# Sequence variation at the interface of a minibinder and a DUF1840 protein

The target is a DUF1840 domain-containing protein from Alcaligenaceae: MLVVFHSKAAAEVLMFSKHALPILKAAGKPYTDTLPERGVITRDQLDAAIKGIEQAIASDTESEFPDDHNDNNDSKEHPIAQPVSFRRRAFPLLAMLRLSREHDADVIWEPAPTW

The starting design is a 76-residue minibinder: SPELPLSAKFVRALFLLLRDMIDNKGMSEDDARQVIFDILYPLGPNYGVEEDDVRELTEFIVKAYRENRARRLAAQ

The predicted pose of the binder on its target:
């Protein structure tokens, strides 16, 4: 399922729910296996959500595979064959949360439209 | 440089392209699907998506087209 995040303070962010789930769990949401189709991170929750995601990024970066053997030279055959870290997937939503904290705005998500 | 996010505007533009290829250009759904996939595949790392996610996004866009067409037919 594709979800869209909205804030008055930032441009929309589209994300697959399977990728959004670990990010929102890091933000302090009580979800386990399934992301609710709709939800909110209220302005009062933004600071804790940002800190949680930052901590998860730091932990994921420490667990990344070392690049001393075959990290990037053998992955030129396909651009998409390279792994996408949690940090890369979380960064757009983290940026939205930071702008939303600055502007005292809520962040909501809902199912992406099918136009 | 930071990775660009998967944007709603970009996905909508691909939906509109898919609709134009099928409805106005007479392209088959399978050929139009392949065009959308071929656009997304080399850009996947720039949008923070893997190959399986590119396939899933392509199918999302095709599904959006089918639902849009069904709504248009039901409307008149």
């Amino acid at each position: 399922m594709l979800v869209v995040f909205h804030s008055k303070a930032a441009a929309e962010v589209l994300m697959f729910s399977k990728h959004a789930l670990p990010i929102l769990k890091a933000a302090g949401k009580p979800y386990t296996d399934t992301l609710p189709e709709r939800g909110v991170i209220t302005r009062d929750q933004l600071d804790a959500a940002i800190k949680g995601i930052e901590q998860a990024i730091a932990s994921d970066t420490e667990s990344e595979f070392p690049d001393d053997h075959n990290d990037n030279n053998d992955s030129k055959e396909h651009p998409i064959a390279q792994p996408v870290s949690f940090r890369r997937r979380a960064f757009p939503l983290l940026a939205m949360l930071r702008l939303s904290r600055e502007h005292d705005a809520d962040v909501i998500w809902e199912p992406a439209p099918t136009w | 440089s930071p990775e660009l996010p998967l944007s709603a505007k970009f996905v909508r533009a691909l939906f509109l392209l898919l609709r134009d290829m099928i409805d106005n250009k007479g392209m088959s759904e399978d050929d139009a699907r392949q065009v959308i996939f071929d656009i997304l595949y080399p850009l996947g790392p720039n949008y923070g998506v893997e190959e399986d996610d590119v396939r899933e996004l392509t199918e999302f866009i095709v599904k959006a087209y089918r639902e849009n067409r069904a709504r248009r037919l039901a409307a008149q």

The site spans a target strand carrying Leu14, a helix carrying Arg88, Arg89, Phe91 and Pro92, and a tail ending in Thr114 and Trp115. The binder's N-terminal loop lies along the helix and strand, while its first and third helices meet the tail. Its acidic side chains pair with target Lys18 and Arg89.

All structures here are computer models, and every effect on binding is a prediction from scoring them, not a measurement. Each trial mutates the parent sequence, meaning the best design so far, and is compared with it.

## 1. F15N/E50P

Binder Phe15, in the first helix, rests on target Trp115, and the binder's loop residue Glu50 forms a salt bridge with target Arg89. Predicted affinity falls when both are replaced. No reliable pose emerges; the lost aromatic contact or a loop constrained by proline could be responsible.

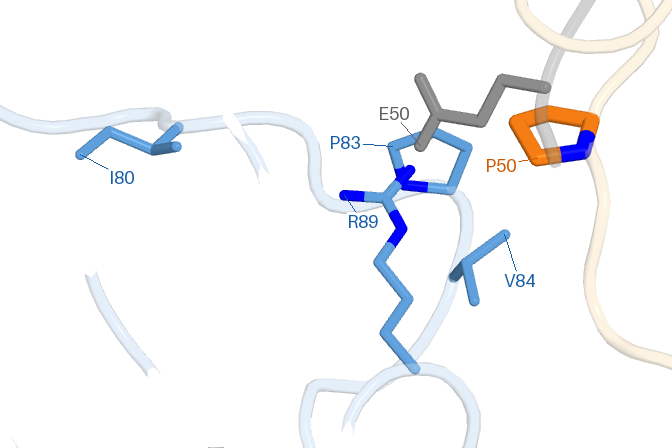
E50P beside target Ile80, Val84 and Arg89, with the old side chain gray, the new one orange and target residues blue. Dashes in these pictures mark polar contacts in a single prediction; the text counts only contacts that most of the models share.

## 2. L57M

Leu57, in the binder's third helix, only grazes target Leu2 and Phe16. Methionine scores about the same and is not retained. It packs more fully against both residues, but binder Leu6 loses its packing on target Leu14, so the changes may cancel.

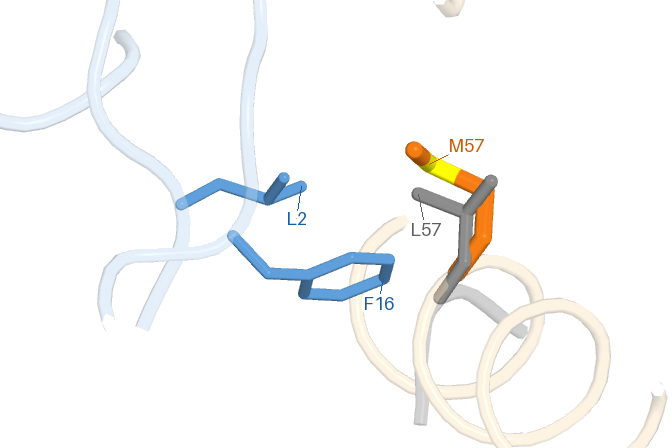
L57M with target Leu2 and Phe16.

## 3. L6E/S7V

In the binder's N-terminal loop, Leu6 meets target Leu14 through packing and a backbone hydrogen bond, while Ser7 brushes the same residue. The double mutant is inferior by the score. Its placement is uncertain. A carboxylate probably suits this nonpolar contact poorly, although the valine may share the blame.

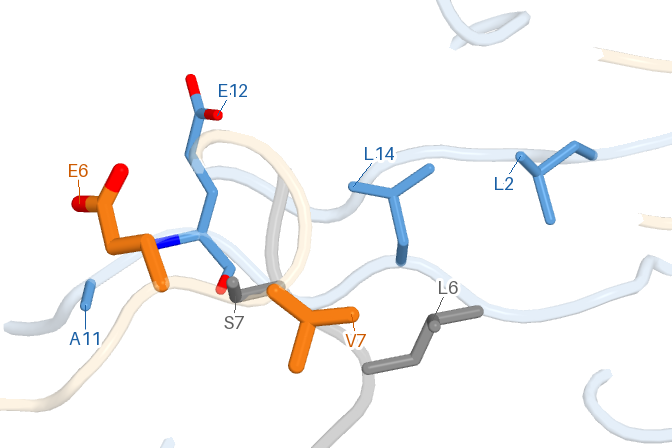
L6E/S7V superimposed on the parent pose, near target Leu2, Glu12 and Leu14.

## 4. E50R/L57E

These mutations reverse the charge of binder Glu50, the partner of target Arg89, and put an acid at binder position 57, beside target Leu2 and Phe16. Predicted affinity falls sharply. The complex cannot be modelled with confidence, but both charge repulsion and an acid in nonpolar surroundings are plausible costs.

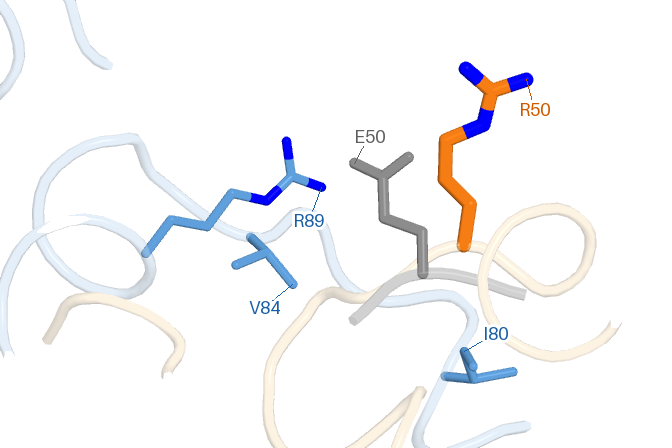
E50R superimposed on the parent pose, near target Ile80, Val84 and Arg89.

## 5. P45M/F60N

Pro45, in the binder's second helix, has no consistent target contact, whereas Phe60, in its third, lies against target Leu2, Thr114 and Trp115. The variant is inferior by the score and yields no dependable pose. A small polar amide probably cannot replace the ring's packing, though that mutation is not tested alone.

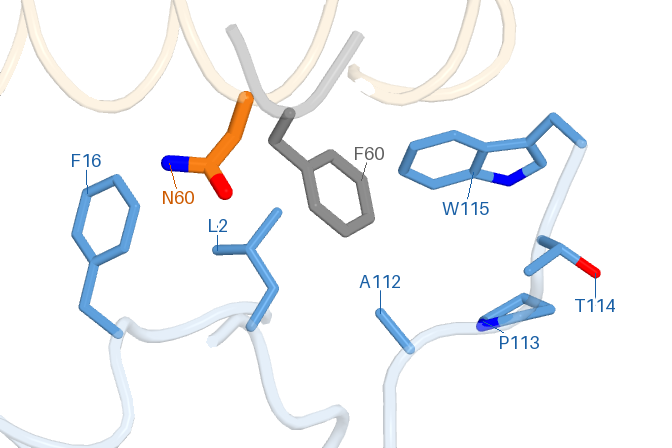
F60N among target Leu2, Phe16, Thr114 and Trp115.

## 6. A8V

Ala8, in the binder's first helix, touches target Glu12 and Leu14. With valine, predicted affinity rises, and A8V enters the parent sequence. The new residue contacts target Val4, Glu12, Pro113 and Trp115, and its backbone hydrogen-bonds to Glu12. The branched side chain appears to fill space between the target's strands and tail that alanine leaves open. Elsewhere, binder Glu50 gains a hydrogen bond to the backbone of target Val84, while binder Glu67 loses one to target Thr114.

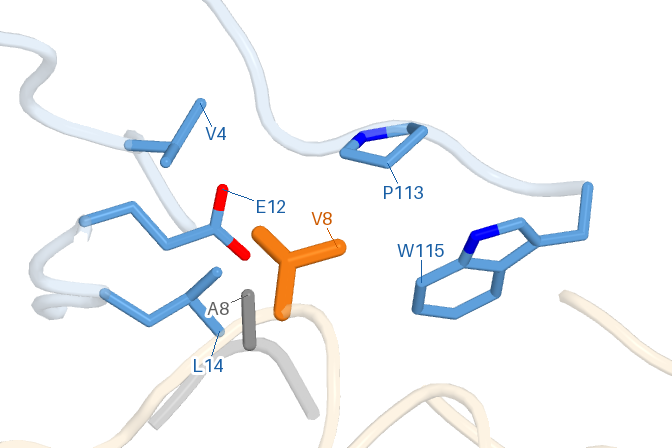
A8V among target Val4, Glu12, Leu14, Pro113 and Trp115.

## 7. E50L/R71A

Binder Glu50 now engages target Val84 and Arg89, and Arg71, in the binder's third helix, hydrogen-bonds to the backbone of target Trp115. Replacing both leaves predicted affinity essentially level, so the parent sequence stands. The pose shifts, with binder Leu50 touching target Ser85 and Ala71 making no stable contact. Either the lost polar interactions contribute little or the new pose compensates.

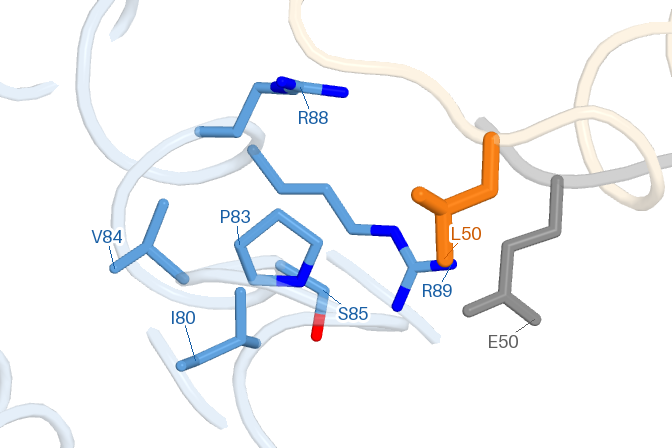
E50L near target Val84, Ser85 and Arg89.

## 8. E3P/E50D

Glu3, in the binder's N-terminal loop, lies against target Phe91, while binder Glu50 contacts target Val84 and Arg89. This pair is far superior by the score, and both mutations are carried forward. Binder Pro3 packs against target Arg88, Phe91 and Pro92, and the backbone of binder Ser1 gains a hydrogen bond to Arg88. The shorter Asp50 keeps the salt bridge. Proline may hold the loop in a shape that fits the target helix, but the two contributions are not separated.

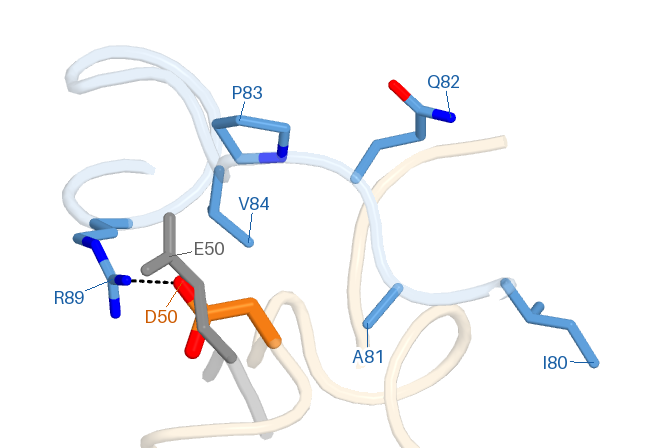
E50D near target Ile80, Val84 and Arg89.

## 9. P5I

Binder Pro5 makes only glancing contact with target Glu12, Val13 and Pro92. Isoleucine brings a large fall in predicted affinity. It packs against target Val13 and Pro92, but binder Pro3 loses its own contact with Pro92. The value of Pro5 may therefore lie in shaping the loop.

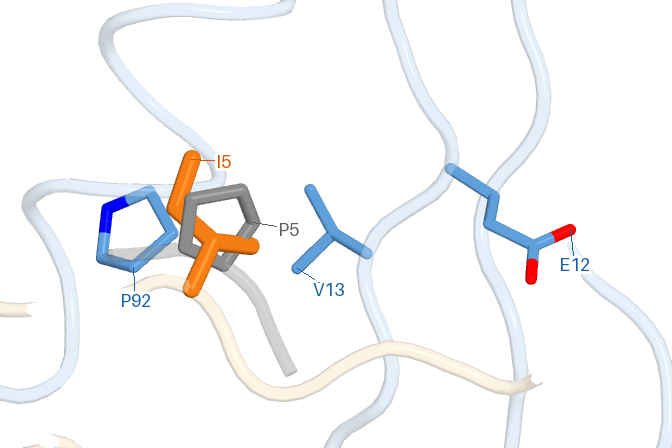
P5I with target Glu12, Val13 and Pro92.

## 10. P5W

The same lightly contacting binder proline becomes tryptophan. By the score, the result is far inferior. The indole reaches target Pro92, while binder Ser1 and Pro3 lose interactions with target Arg88, and binder Pro2 with target Phe91. As with isoleucine, extra hydrophobic bulk seems unable to replace proline's backbone restraint.

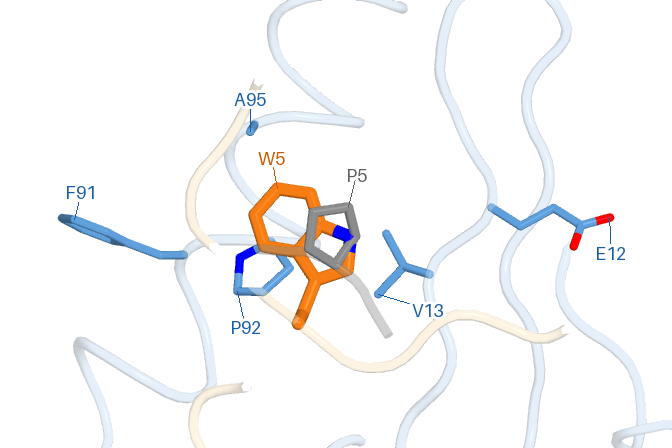
P5W near target Val13, Phe91 and Pro92.

## 11. P2S/L4F

Binder Pro2 sits on target Phe91, and binder Leu4 skims target Pro92. Predicted affinity falls steeply on mutating the two. Serine and phenylalanine make much the same contacts as their predecessors, so the contacts do not explain the loss. Altered loop flexibility is one possibility.

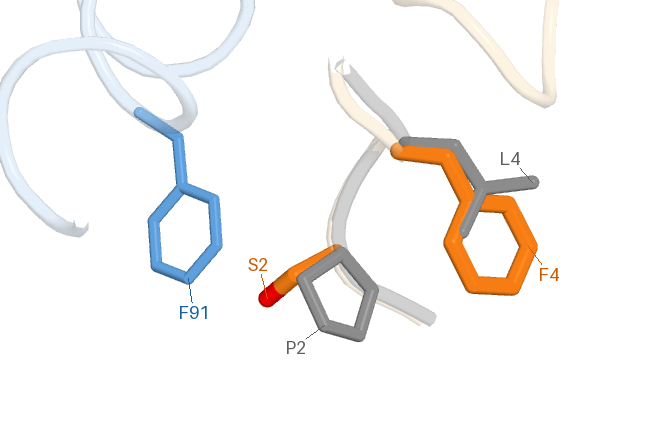
P2S/L4F with target Phe91.

## 12. R71F

Binder Arg71 donates a hydrogen bond to the backbone of target Trp115. Phenylalanine here is inferior by the score and finds no lasting target contact. Since alanine was tolerated alongside E50L, the missing bond may not be the whole cause; a bulky nonpolar ring without a partner may carry its own cost.

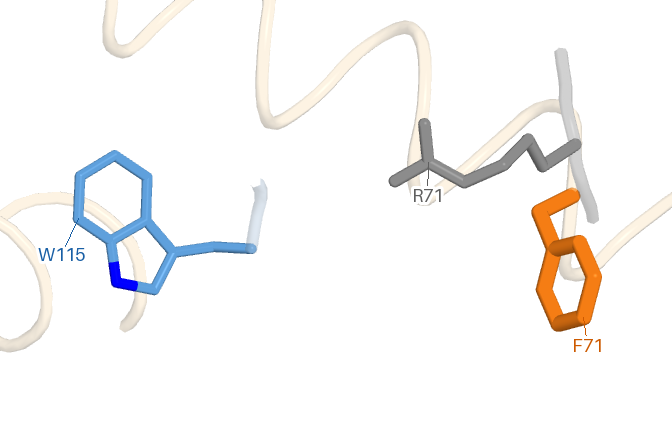
R71F with target Trp115.

## 13. Y41K

Tyr41, in the binder's second helix, leans on target Ile80. Predicted affinity hardly moves with lysine, and tyrosine is kept. The lysine has no persistent contact with the target, suggesting that this packing contributes little.

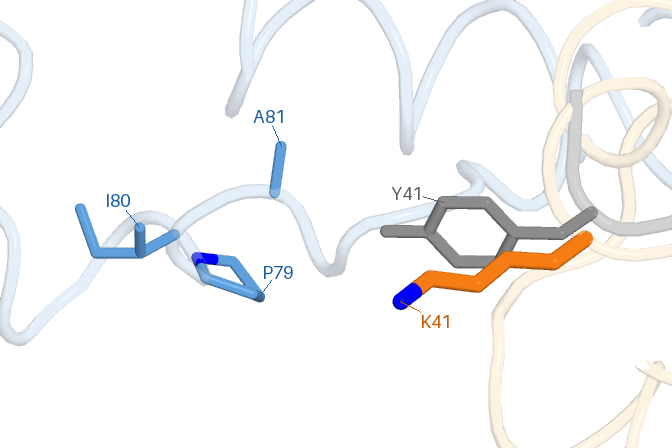
Y41K near target Pro79, Ile80 and Ala81.

## 14. L6H/R12V

Binder Leu6 packs and pairs backbones with target Leu14, while Arg12, in the binder's first helix, lies against target Trp115. The combination is far inferior by the score. Binder His6 keeps the backbone pairing but packs against target Pro92 instead, and the binder's first three residues lose contacts with target Arg88 and Phe91. Binder Val12 still touches the tryptophan. A displaced N-terminal loop is a likely cause, although a cost from valine cannot be excluded.

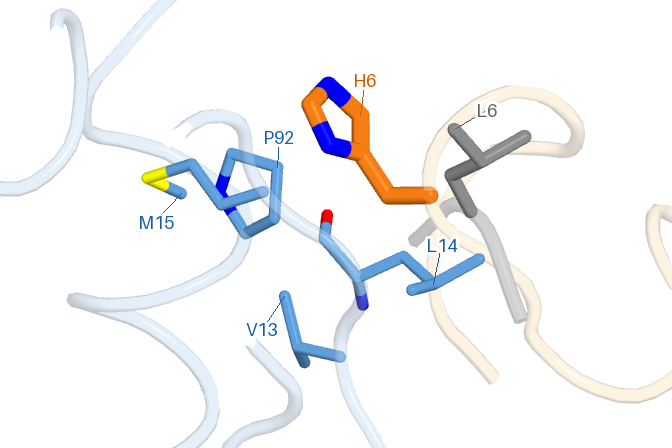
L6H near target Val13, Leu14 and Pro92.

## 15. F15M/N68W

Binder Phe15 and Asn68 both contact target Trp115, the asparagine also hydrogen-bonding to its backbone from the third helix. With these replacements, predicted affinity falls. Met15 preserves the packing, but Trp68 scarcely reaches the target tryptophan. Binder positions 68 and 71 both lose their hydrogen bonds to it, and a new one from binder Arg19 apparently does not make up the difference.

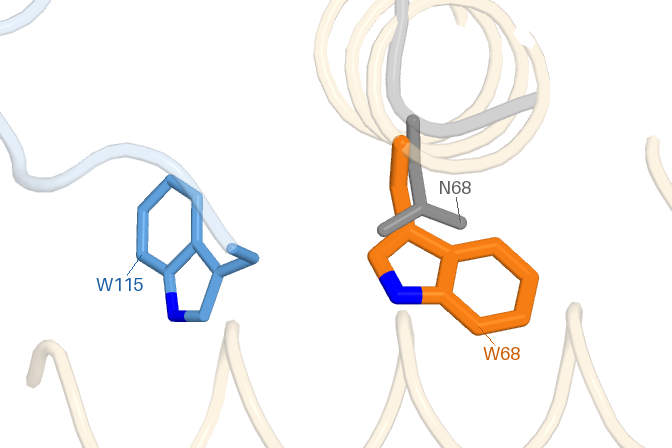
N68W with target Trp115.

## 16. V8Y/D50Q

Binder Val8 nestles among target Val4, Glu12, Leu14 and Pro113, and binder Asp50 pairs with target Arg89. The variant proves inferior by the score. Tyr8 adds hydrogen bonds to target Pro113 and Trp115 but loses target Val4, while Gln50 trades the salt bridge for hydrogen bonds. Tyrosine may be too large for the space valine fills, though either mutation could contribute.

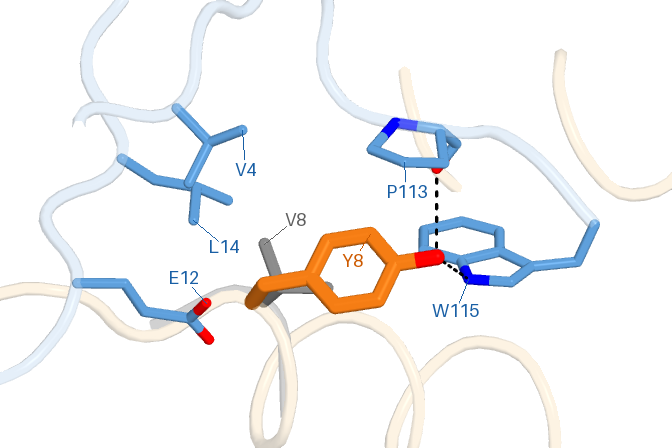
V8Y among target Val4, Glu12, Leu14, Pro113 and Trp115.

## 17. R12V/E56D

Binder Arg12 contacts target Trp115, and Glu56, in the binder's third helix, touches target Phe16 and forms a salt bridge with target Lys18. Predicted affinity falls when both are shortened. All these interactions survive, with binder Asp53 gaining target His19 and binder Asp50 losing target Val84. The contacts offer no clear explanation, although shorter side chains may fit less snugly.

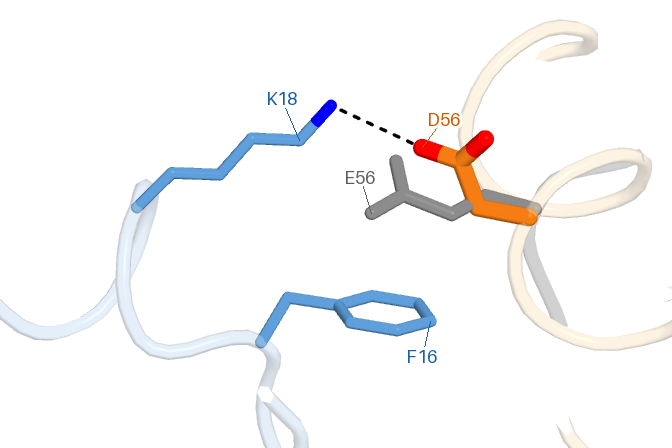
E56D with target Phe16 and Lys18.

## 18. R12K/V49L

Binder Arg12 rests on target Trp115, while the binder's loop residue Val49 just reaches target Val84. Predicted affinity rises, and both mutations join the parent sequence. Lys12 maintains the tryptophan contact, and Leu49 lightly touches target Ile80 and Val84. Binder Phe60 exchanges target Trp115 for Ala112 and Thr114, and binder Ala64 also meets Thr114. The gain may reflect this repacking along the tail, but cannot be assigned to either mutation.

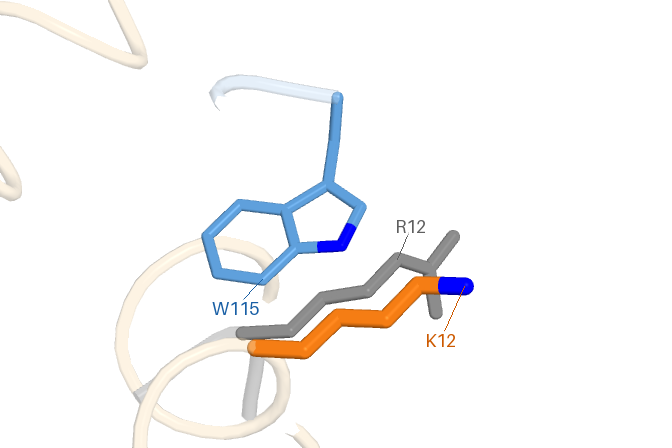
R12K with target Trp115.

## 19. D50A

Binder Asp50 packs against target Val84 and forms the salt bridge with target Arg89. Alanine is about equivalent by the score and is not adopted. It makes only marginal contact with target Ile80, Gln82, Val84 and Arg89. The salt bridge thus appears dispensable here, perhaps because binder Asp53 also pairs with that arginine.

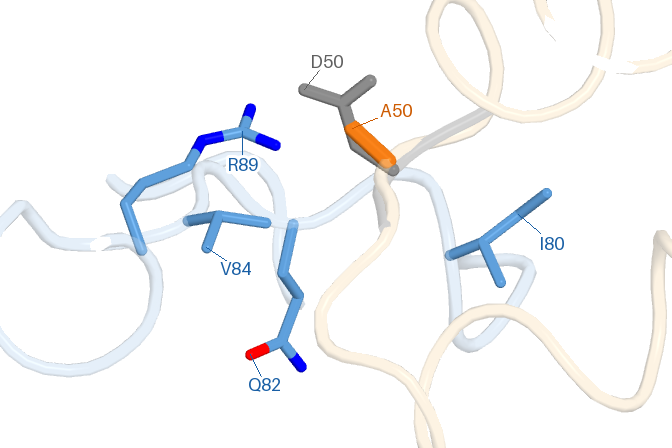
D50A near target Ile80, Gln82, Val84 and Arg89.

## The best design and the target's preferences

The best design comes from trial 18 and carries E3P/A8V/R12K/V49L/E50D: SPPLPLSVKFVKALFLLLRDMIDNKGMSEDDARQVIFDILYPLGPNYGLDEDDVRELTEFIVKAYRENRARRLAAQ

It is far superior to the starting design by the score, and its interface is predicted with confidence.

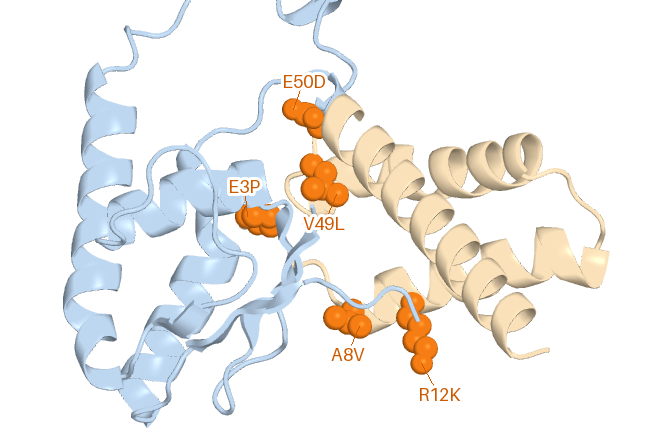
The final complex, with the target pale blue, the binder pale orange and side chains that differ from the start as orange spheres.

The predictions favor a proline-rich N-terminal loop on the binder, laid across target Arg88, Phe91 and Pro92. Evidence is most direct for binder Pro5, where both larger hydrophobic replacements are very costly. Paired mutations also support prolines at positions 2 and 3, and a leucine at 6 against target Leu14.

Around the target's tail, the models favor a compact branched side chain at binder position 8, where valine alone improves on alanine. With less certainty, they favor aromatic rings at binder positions 15 and 60, a long basic residue at 12, and hydrogen-bond donors at 68 and 71 facing the backbone of target Trp115. Beside target Phe16 and Lys18, they support glutamate at binder position 56 and leucine or methionine at 57.

Binder positions 41 and 50 appear more tolerant, since each can give up its contacts at little predicted cost. The predictions argue against replacing the loop prolines or placing phenylalanine at 71. On the evidence of paired mutations, they also disfavor polar or charged residues at 6, 15, 57 and 60, and bulky aromatics at 8 and 68.